Side-chain changes in a nanobody against a putative Vibrionaceae transcriptional regulator

The site on this target, a putative transcriptional regulator from Vibrionaceae or possibly one domain of it, posed a problem of mixed chemistry. Its short helices and adjoining loops displayed proline, leucine and phenylalanine among lysines, glutamates and small hydroxyl-bearing residues. A binder had to cover the nonpolar patches without leaving the polar groups beside them cut off from both water and hydrogen-bonding partners. All structures were computed, and each effect described here reflects how a predicted interface was rated, with nothing measured.

Target sequence: MDFLKIAVLNNSGNVGKSMICERLLKPRIPNSEIIKIETINADGSNDEKISAKDTAEVRTRIDTSDICIIDVGASNIETFINSLSKMNDTVDDIDVFIIPTTPKPKQLTDTVNTLSSLKLLGVELDKIKIIMNMYDTDFSIEKQFSLLFSENSLNKLNLNNHDNQLTIPMTELFDLAAEAGLDYKEIVSDERDYKALIRATKDKDERAELSIKRTIKSLFIGFDNELDVCFEKLSKACGWSFDR

Starting nanobody sequence: QVQLVESGGGLVQAGGSLRLACIASGRNASRLDMAWFRQAPGKEREFVAAIFVEDDYTYYGESVKGRFTISRDNAKNTVYLQMNRLKPEDTAVYFCAANDPRYGFGLDYKDYEFWGQGTQVTVSS

A model of the two together, with the target as the first chain:
């Protein structure tokens, strides 16, 4: 794929947009870049951030990227949609709109509102993908996200078919790293064998720290495998084909 | 086992107000998401409003948004529906419903596990 424009948005915060952009999409889409949409002017402070109010800047940034993941902040969605409504051909240039959601009632409600806003903008339903994020594996998807399954405007998505369900489970990874005061990104990039390091270390306090790092890495590997499954389904649903 | 008991229904003139109450009792009754549904004759139960355990977040059906207010008194395990600017179209049996917060919510009455017996609201023109 030489050109691909993906928008990731929800009216609600805390739905996992950054994790989806940084951990699901960017590592698996070759030559992709993340573009962050903010309300503040992008007066040269950060190449990946632009103002949602500057319609020409939004269009230019999208047009100058071959493969981009557009991360739209929750407070910026109305402004971003308004900017797109002024530029109908830019809406058509976005290939997929991804709406991450969670089982929480406010976030599910905001997912339906985000869908309505995209439909008013003229986005066809087949360009819209919902990712059911942070689900509890102990309970059914259909019950946790029941608002989506009861929403008539989503009937064409046929979510009752498991092949159409894009899901990411809840993980302890991020909370465990935060509680330990550790940067999980450093741990997952560490190529050392933590099991071997623990066996080579005599001090029990040091071994306990290494054991926490080993646990974080194991949780990440398991979580990353779940992301692989979700991305495979997403790619098939979107008709994506990437080399290797 | 959870039990839900509604009260506050009655007859009111169009443009008037009523306040419904739903008292929840039983095991874990304070930890349930609560909703109001209504059923007009010959129609299915229609979602009216919900209040969720998480942050007392509220959600309203389109036909009542701006006119109805749902609230919770956690000390009494009681949920209220304040109904203002009532219309004849609001005439229905109003049901209190509850569900485990881990299931989220839906607009379909089949998503709700626990139900009260209902209270009649009649709005005359």
């Amino acid at each position: 794929m030489d050109f691909l424009k993906i928008a990731v948005l929800n009216n609600s915060g805390n739905v996992g947009k950054s994790m989806i952009c940084e951990r699901l999409l960017k590592p698996r889409i070759p030559n992709s870049e993340i573009i962050k949409i903010e309300t503040i002017n992008a007066d040269g402070s950060n190449d990946e951030k632009i103002s949602a109010k500057d319609t020409a800047e939004v269009r230019t940034r999208i047009d100058t990227s071959d493969i981009c993941i557009i991360d739209v902040g929750a407070s910026n969605i109305e402004t971003f949609i308004n900017s797109l409504s002024k530029m109908n051909d830019t809406v058509d240039d976005i290939d997929v709109f991804i709406i991450p959601t969670t089982p929480k009632p406010k976030q599910l409600t905001d997912t339906v509102n985000t869908l309505s806003s995209l439909k008013l903008l003229g986005v066809e339903l087949d360009k819209i993908k919902i990712i059911m994020n942070m689900y509890d594996t102990d309970f059914s998807i259909e019950k946790q996200f029941s608002l989506l399954f009861s929403e008539n405007s989503l009937n064409k998505l046929n979510l009752n078919n498991h092949d159409n369900q894009l899901t990411i489970p809840m993980t302890e990874l991020f909370d465990l790293a935060a509680e330990a005061g550790l940067d999980y990104k450093e741990i997952v990039s560490d190529e050392r064998d933590y099991k071997a390091l623990i066996r080579a270390t005599k001090d029990k306090d040091e071994r306990a720290e290494l054991s926490i790092k080993r646990t974080i890495k194991s949780l990440f590997i398991g979580f990353d495998n779940e992301l692989d499954v979700c991305f495979e389904k997403l790619s098939k649903a979107c008709g994506w084909s990437f080399d290797r | 086992q959870v039990q839900l008991v509604e009260s506050g229904g009655g007859l009111v003139q169009a443009g008037g107000s009523l306040r419904l109450a739903c008292i929840a009792s039983g095991r874990n009754a304070s930890r349930l998401d609560m909703a109001w549904f209504r059923q007009a004759p010959g129609k299915e139960r229609e979602f009216v409003a919900a209040i969720f355990v998480e942050d007392d977040y509220t959600y309203y059906g389109e036909s009542v948004k701006g006119r109805f207010t749902i609230s919770r008194d956690n000390a009494k395990n009681t949920v209220y529906l304040q109904m203002n600017r009532l219309k004849p179209e609001d005439t229905a049996v109003y049901f209190c419903a509850a569900n485990d917060p881990r299931y989220g919510f839906g607009l379909d009455y089949k998503d709700y596990e626990f139900w009260g017996q209902g209270t009649q609201v009649t709005v005359s023109s």

Residues are numbered sequentially along each chain, without an antibody numbering scheme. In the starting model, the nanobody's CDR2 residues Phe52, Glu54, Tyr57 and Tyr59 faced the target stretch from Lys104 to Thr109, while CDR3 residues 102 to 107 reached target Phe139, Pro105 and the helix bearing Lys143, Ser146 and Leu147. Every mutation was made in the nanobody, and each variant was compared with the working design, the best one up to that point.

Gly104Asp, in CDR3, was expected to reduce affinity. The glycine had only grazed target Pro103, Lys143 and Gln144, and the variant could not be placed on the target with confidence. Although a nearby lysine might seem to invite an acid, this position may have lacked room for a side chain or needed the backbone freedom of glycine. The starting sequence remained the working design.

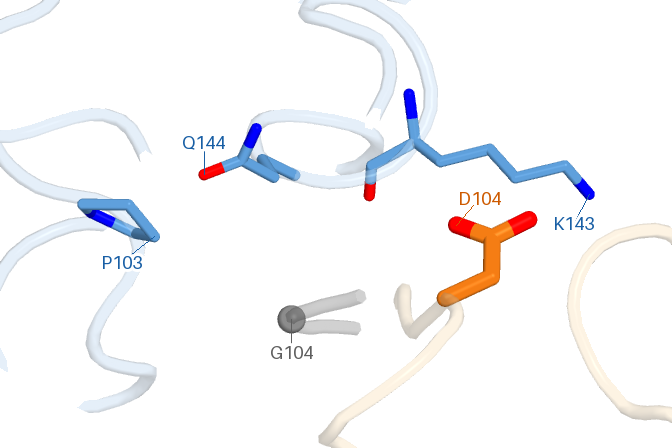
Gly104Asp laid onto the earlier design's pose near target Pro103, Lys143 and Gln144, with the old side chain gray, the new one orange and target residues blue, as in all close-ups. Here and below, any dashes link polar atoms that lie close in one sampled model; only those that persist from model to model count as bonds in the text.

Tyr103Phe and Asp111Tyr, introduced together in CDR3, improved predicted binding. Phe103 lay against target Phe139 and Lys143 just as the tyrosine had, so these contacts did not require the hydroxyl. Asp111 had made only glancing contact with target Ser146, whereas Tyr111 rested on both Ser146 and Lys143. The larger ring plausibly covered more of the helix, although the two mutations were not tested separately. Both entered the working design.

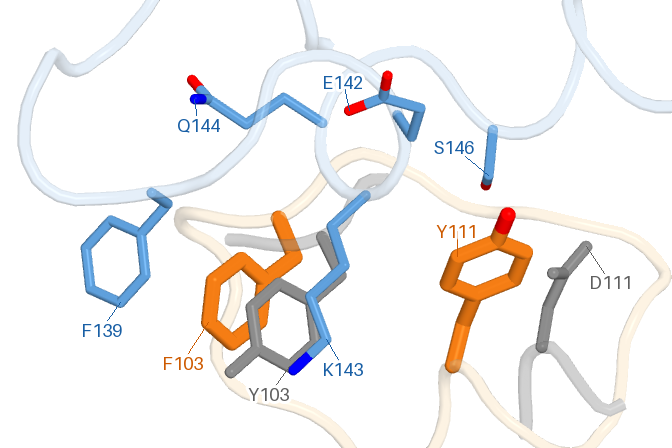
Tyr103Phe and Asp111Tyr with target Phe139, Glu142, Lys143, Gln144 and Ser146.

With Phe105Tyr, predicted binding fell sharply. The nanobody's Phe105 had bridged the two sides of the site, packing against target Pro105 and Leu147 while its backbone formed hydrogen bonds with Ser146 and Leu147. The tyrosine variant gave no reliable pose. Since it added only a hydroxyl, the ring may have occupied a closely fitted, nonpolar space with no accommodation for a polar tip. Phenylalanine was retained.

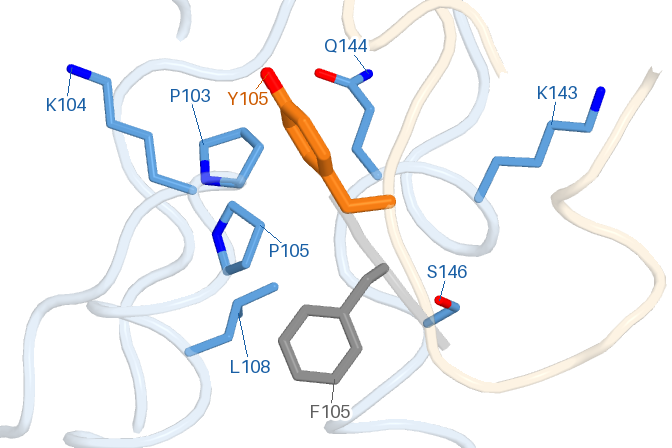
Phe105Tyr laid onto the earlier design's pose among target Pro103, Lys104, Pro105, Leu108, Lys143, Gln144 and Ser146.

Arg102Tyr was likewise expected to reduce affinity greatly, and was discarded. Arg102, in CDR3, had rested on target Phe139, and no dependable arrangement emerged for its replacement. Arginine can lay its flexible chain and flat, charged end over an aromatic ring, and a stiffer, neutral tyrosine perhaps could not reproduce that fit.

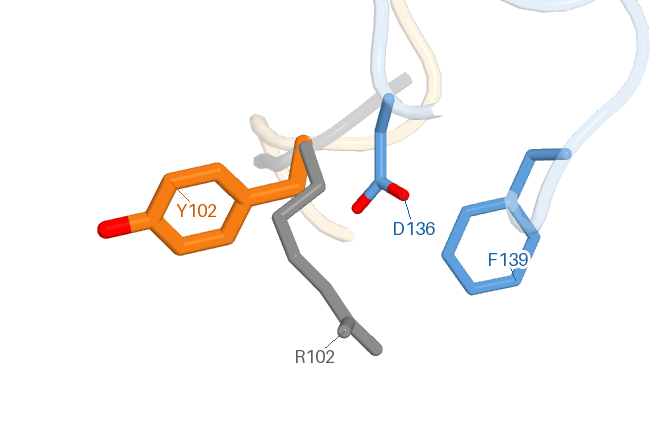
Arg102Tyr near target Asp136 and Phe139.

The pairing of Tyr57Asn in CDR2 with Leu107Phe in CDR3 caused a large drop in predicted binding. Tyr57 had covered target Pro105 and Lys106, and Leu107 had met target Leu147, but the variant's position was too uncertain to assign contacts. Asparagine offered much less nonpolar surface than tyrosine, while phenylalanine may have been too broad for the leucine's place. Either could have been responsible, and neither was kept.

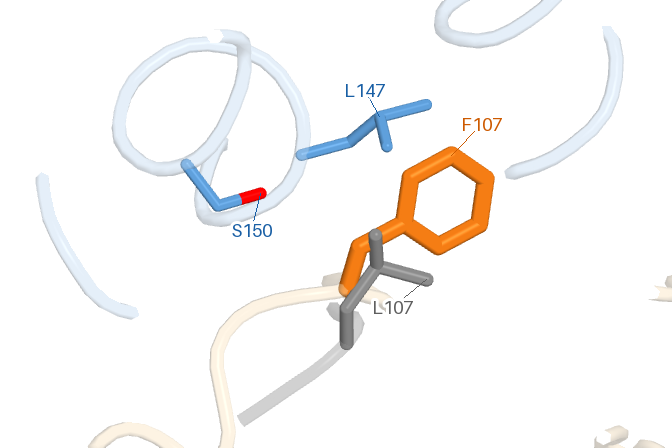
Leu107Phe, one mutation of the pair, with target Leu147 and Ser150.

Gly104Val reduced predicted binding. In the working design, the glycine lightly brushed target Pro103 and Gln144, and with valine the complex was no longer modelled confidently. Because an acidic and a nonpolar replacement had both fared worse, limited space or a required backbone shape seemed a better explanation than charge. Glycine stayed.

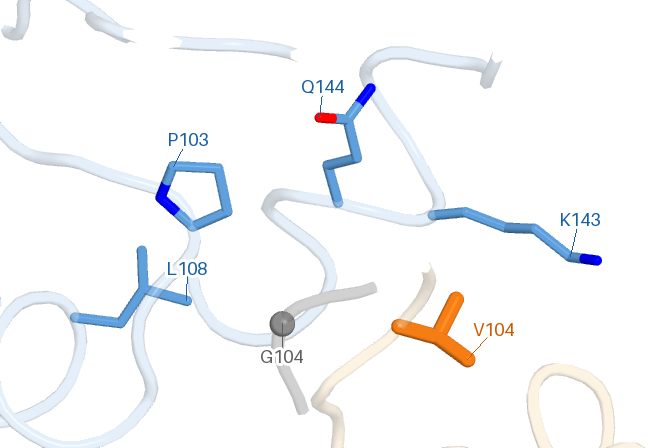
Gly104Val laid onto the earlier design's pose beside target Pro103, Leu108, Lys143 and Gln144.

For Phe105Ile, affinity was expected to decline, though less than with tyrosine. No trustworthy pose showed whether the packing against target Pro105 and Leu147, or the backbone bonds to Ser146 and Leu147, survived. Isoleucine preserved nonpolar character but exchanged a flat ring for a shorter, branched chain. Together, the two substitutions suggested that shape mattered here as well as hydrophobicity, and the working design kept Phe105.

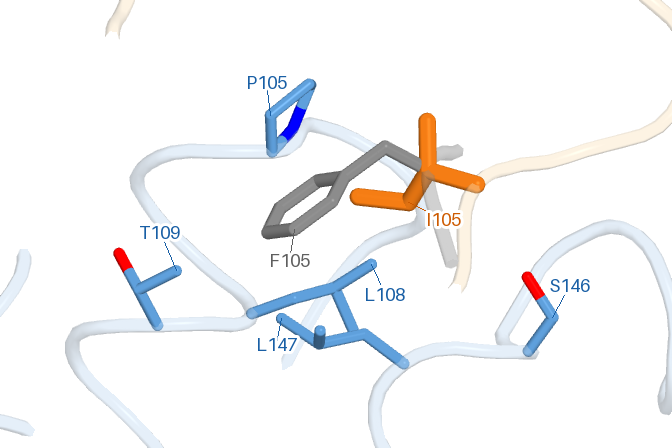
Phe105Ile with target Pro105, Leu108, Thr109, Ser146 and Leu147.

Combining Phe52Glu with Phe103Trp reduced predicted binding substantially. The original rings had contacted separate patches, Phe52 at target Pro105 and Phe103 at target Phe139 and Lys143, and the variant had no well-defined placement. Glutamate would have brought a charge against a nonpolar proline, and tryptophan may have crowded the second patch. Their effects could not be separated, and both were dropped.

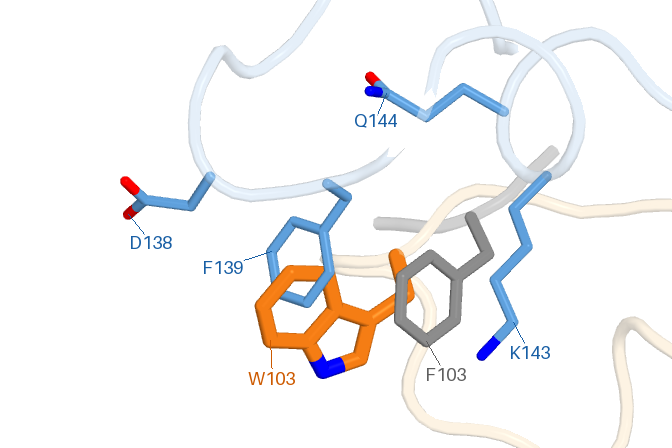
Phe103Trp, one mutation of the pair, laid onto the earlier design's pose near target Asp138, Phe139, Lys143 and Gln144.

Phe52Ile together with Arg102Glu was also expected to weaken affinity severely. The former contacts, with target Pro105 and Phe139 respectively, could not be confirmed because the predicted pose was unreliable. Isoleucine removed a flat face from the proline, and glutamate shortened the side chain and reversed its charge beside the phenylalanine. Either might account for the loss, and the working design was unchanged.

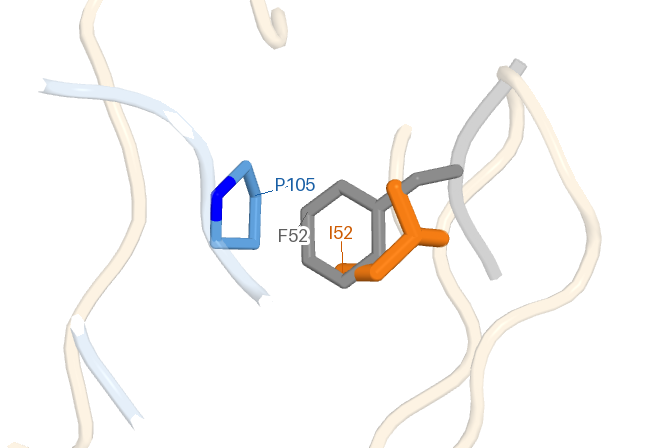
Phe52Ile, one mutation of the pair, with target Pro105.

Tyr59His, in CDR2, lowered predicted binding by a wide margin and was set aside. Tyr59 had leaned on target Thr109, and the histidine variant was not docked with any certainty. A smaller, more polar ring may have lacked the reach of tyrosine, although that modest contact did not by itself explain so large a loss.

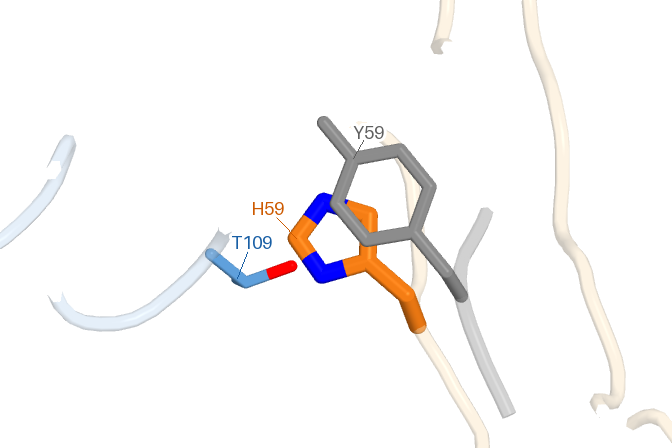
Tyr59His beside target Thr109.

When Tyr59Leu was paired with Arg102Leu, predicted binding was reduced. Aliphatic chains replaced the residues that had met target Thr109 and Phe139, and no confident structure resulted. The loss was milder than for either Tyr59His or Arg102Tyr alone, which might mean that leucine preserved some nonpolar packing, but the contacts could not establish this. Neither leucine was adopted.

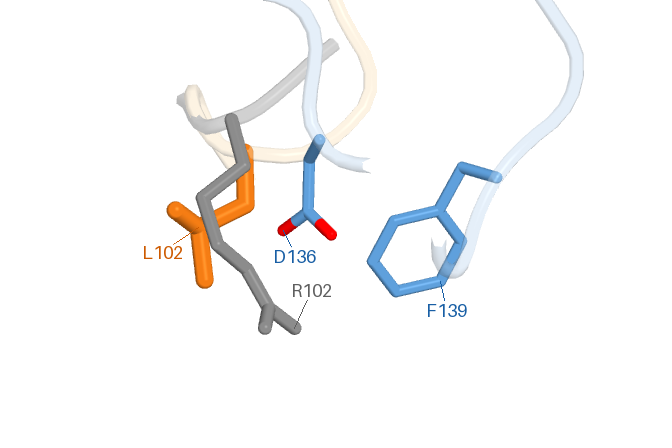
Arg102Leu, one mutation of the pair, near target Asp136 and Phe139.

Tyr57Ser with Tyr59Phe was expected to reduce affinity markedly. These CDR2 tyrosines had jointly covered target Pro105, Lys106 and Thr109, and the variant's binding geometry was unresolved. Serine removed an entire ring, while phenylalanine removed only a hydroxyl. Either loss might have mattered, so the result did not show whether Phe59 alone would be tolerated. Both tyrosines were retained.

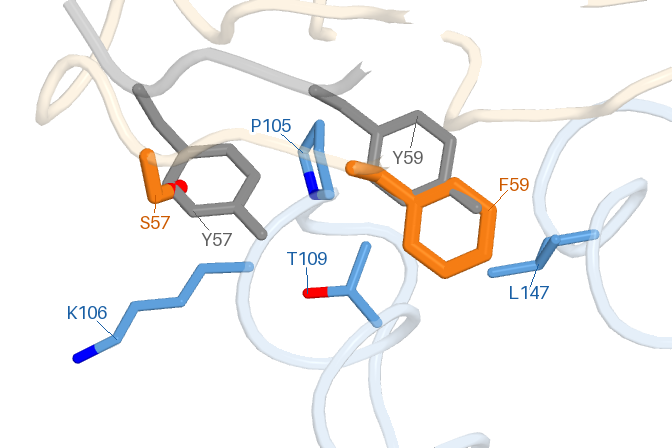
Tyr57Ser and Tyr59Phe with target Pro105, Lys106, Thr109 and Leu147.

Tyr112Trp, in CDR3, was expected to enhance affinity. Neither the old nor the new side chain touched the target consistently, but the nanobody's Phe105 gained packing against target Thr109. The larger ring may have supported the loop from within the nanobody, an indirect effect that the contacts could not confirm. Trp112 joined the working design.

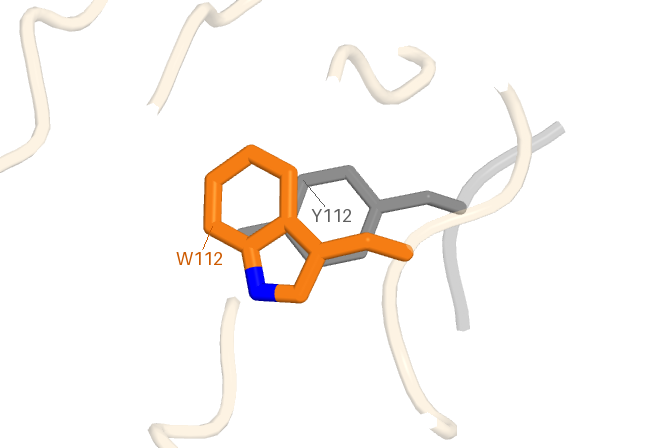
Tyr112Trp, with no target residue close enough to be drawn.

Phe52His improved predicted binding greatly and was carried forward. Histidine packed against target Pro105, as phenylalanine had, and the contact changes lay elsewhere. Nanobody Tyr59 gained contact with target Leu147, Phe103 reached target Gln144, and the Gly104 backbone formed a hydrogen bond to target Ser146. Meanwhile, nanobody Glu54 lost its packing and salt bridge with target Lys104, and Phe105 left target Thr109. A smaller ring may have kept a flat face on the proline while letting the loops settle differently. That reading also fitted the poorer variants containing glutamate or isoleucine here, although each carried a second mutation.

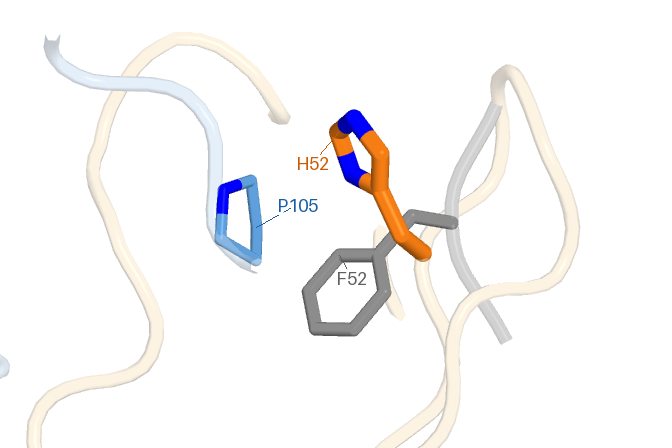
Phe52His beside target Pro105.

Leu107Lys left predicted binding essentially unchanged. Lysine kept the leucine's packing against target Leu147 and Ser150 and the backbone hydrogen bond to Ser150, and it added packing and a salt bridge with target Glu151. Nanobody Phe103 gained a backbone bond to target Ser146, but Gly104 lost its backbone bonds to Gln144 and Ser146. These changes may have cancelled, and exposed salt bridges often yield little because both charges are already well hydrated. Leucine remained.

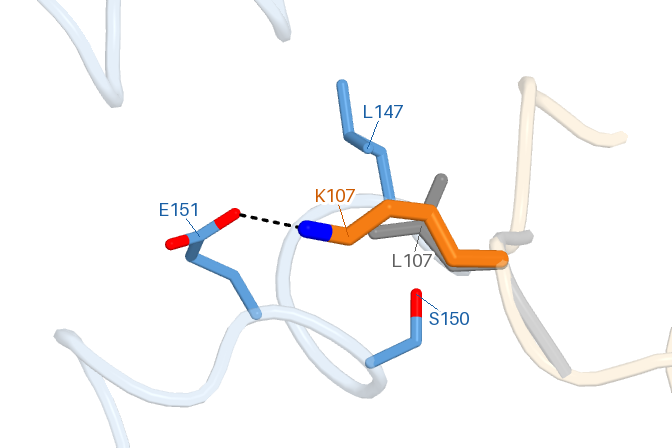
Leu107Lys with target Leu147, Ser150 and Glu151.

The best design overall therefore carried Phe52His, Tyr103Phe, Asp111Tyr and Tyr112Trp. Its interface was modelled with confidence, and its predicted binding was far better than that of the starting nanobody.

Final nanobody sequence: QVQLVESGGGLVQAGGSLRLACIASGRNASRLDMAWFRQAPGKEREFVAAIHVEDDYTYYGESVKGRFTISRDNAKNTVYLQMNRLKPEDTAVYFCAANDPRFGFGLDYKYWEFWGQGTQVTVSS

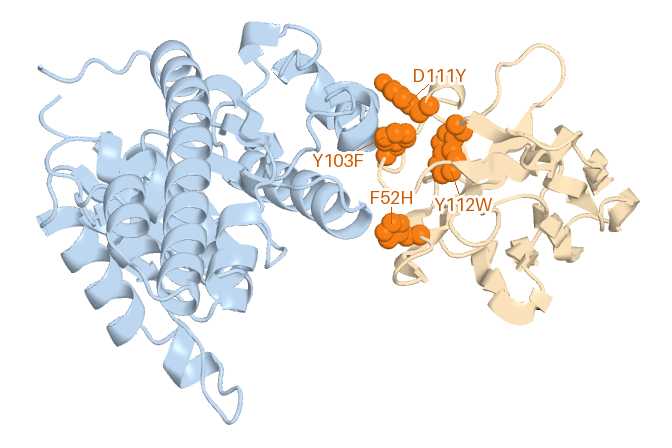
The whole final complex, with the target pale blue, the nanobody pale orange and the side chains that differ from the start shown as orange spheres.

In CDR2, the predictions favored a small, flat histidine at position 52 against target Pro105, together with tyrosines at 57 and 59. In the final model, Tyr57 covered target Pro105, Lys106 and Thr109 and hydrogen-bonded to Thr109, while Tyr59 packed against Thr109 and Leu147 and hydrogen-bonded to Glu151. In CDR3, they favored Arg102 and Phe103 at target Phe139, Phe105 at target Pro105, and Gly104 and Gly106, whose backbones bonded to the helix carrying Ser146. Position 107 accepted leucine or lysine, both of which offered an aliphatic stretch to target Leu147 and Ser150. Target Glu142 was met by a salt bridge from Lys110 and a hydrogen bond from Tyr111, and tryptophan was preferred at 112 despite making no steady contact.

The predictions disfavored acidic or branched side chains at nanobody position 104, a hydroxyl or a branched chain in place of the Phe105 ring, tyrosine at 102 and histidine at 59. Shrinking Tyr57 or enlarging Phe103 also appeared unfavorable, but only in combination with other mutations. Overall, the models favored closely fitted rings and backbone hydrogen bonds to the target helix, whereas one salt bridge was lost during a large predicted gain and another was added with no predicted benefit.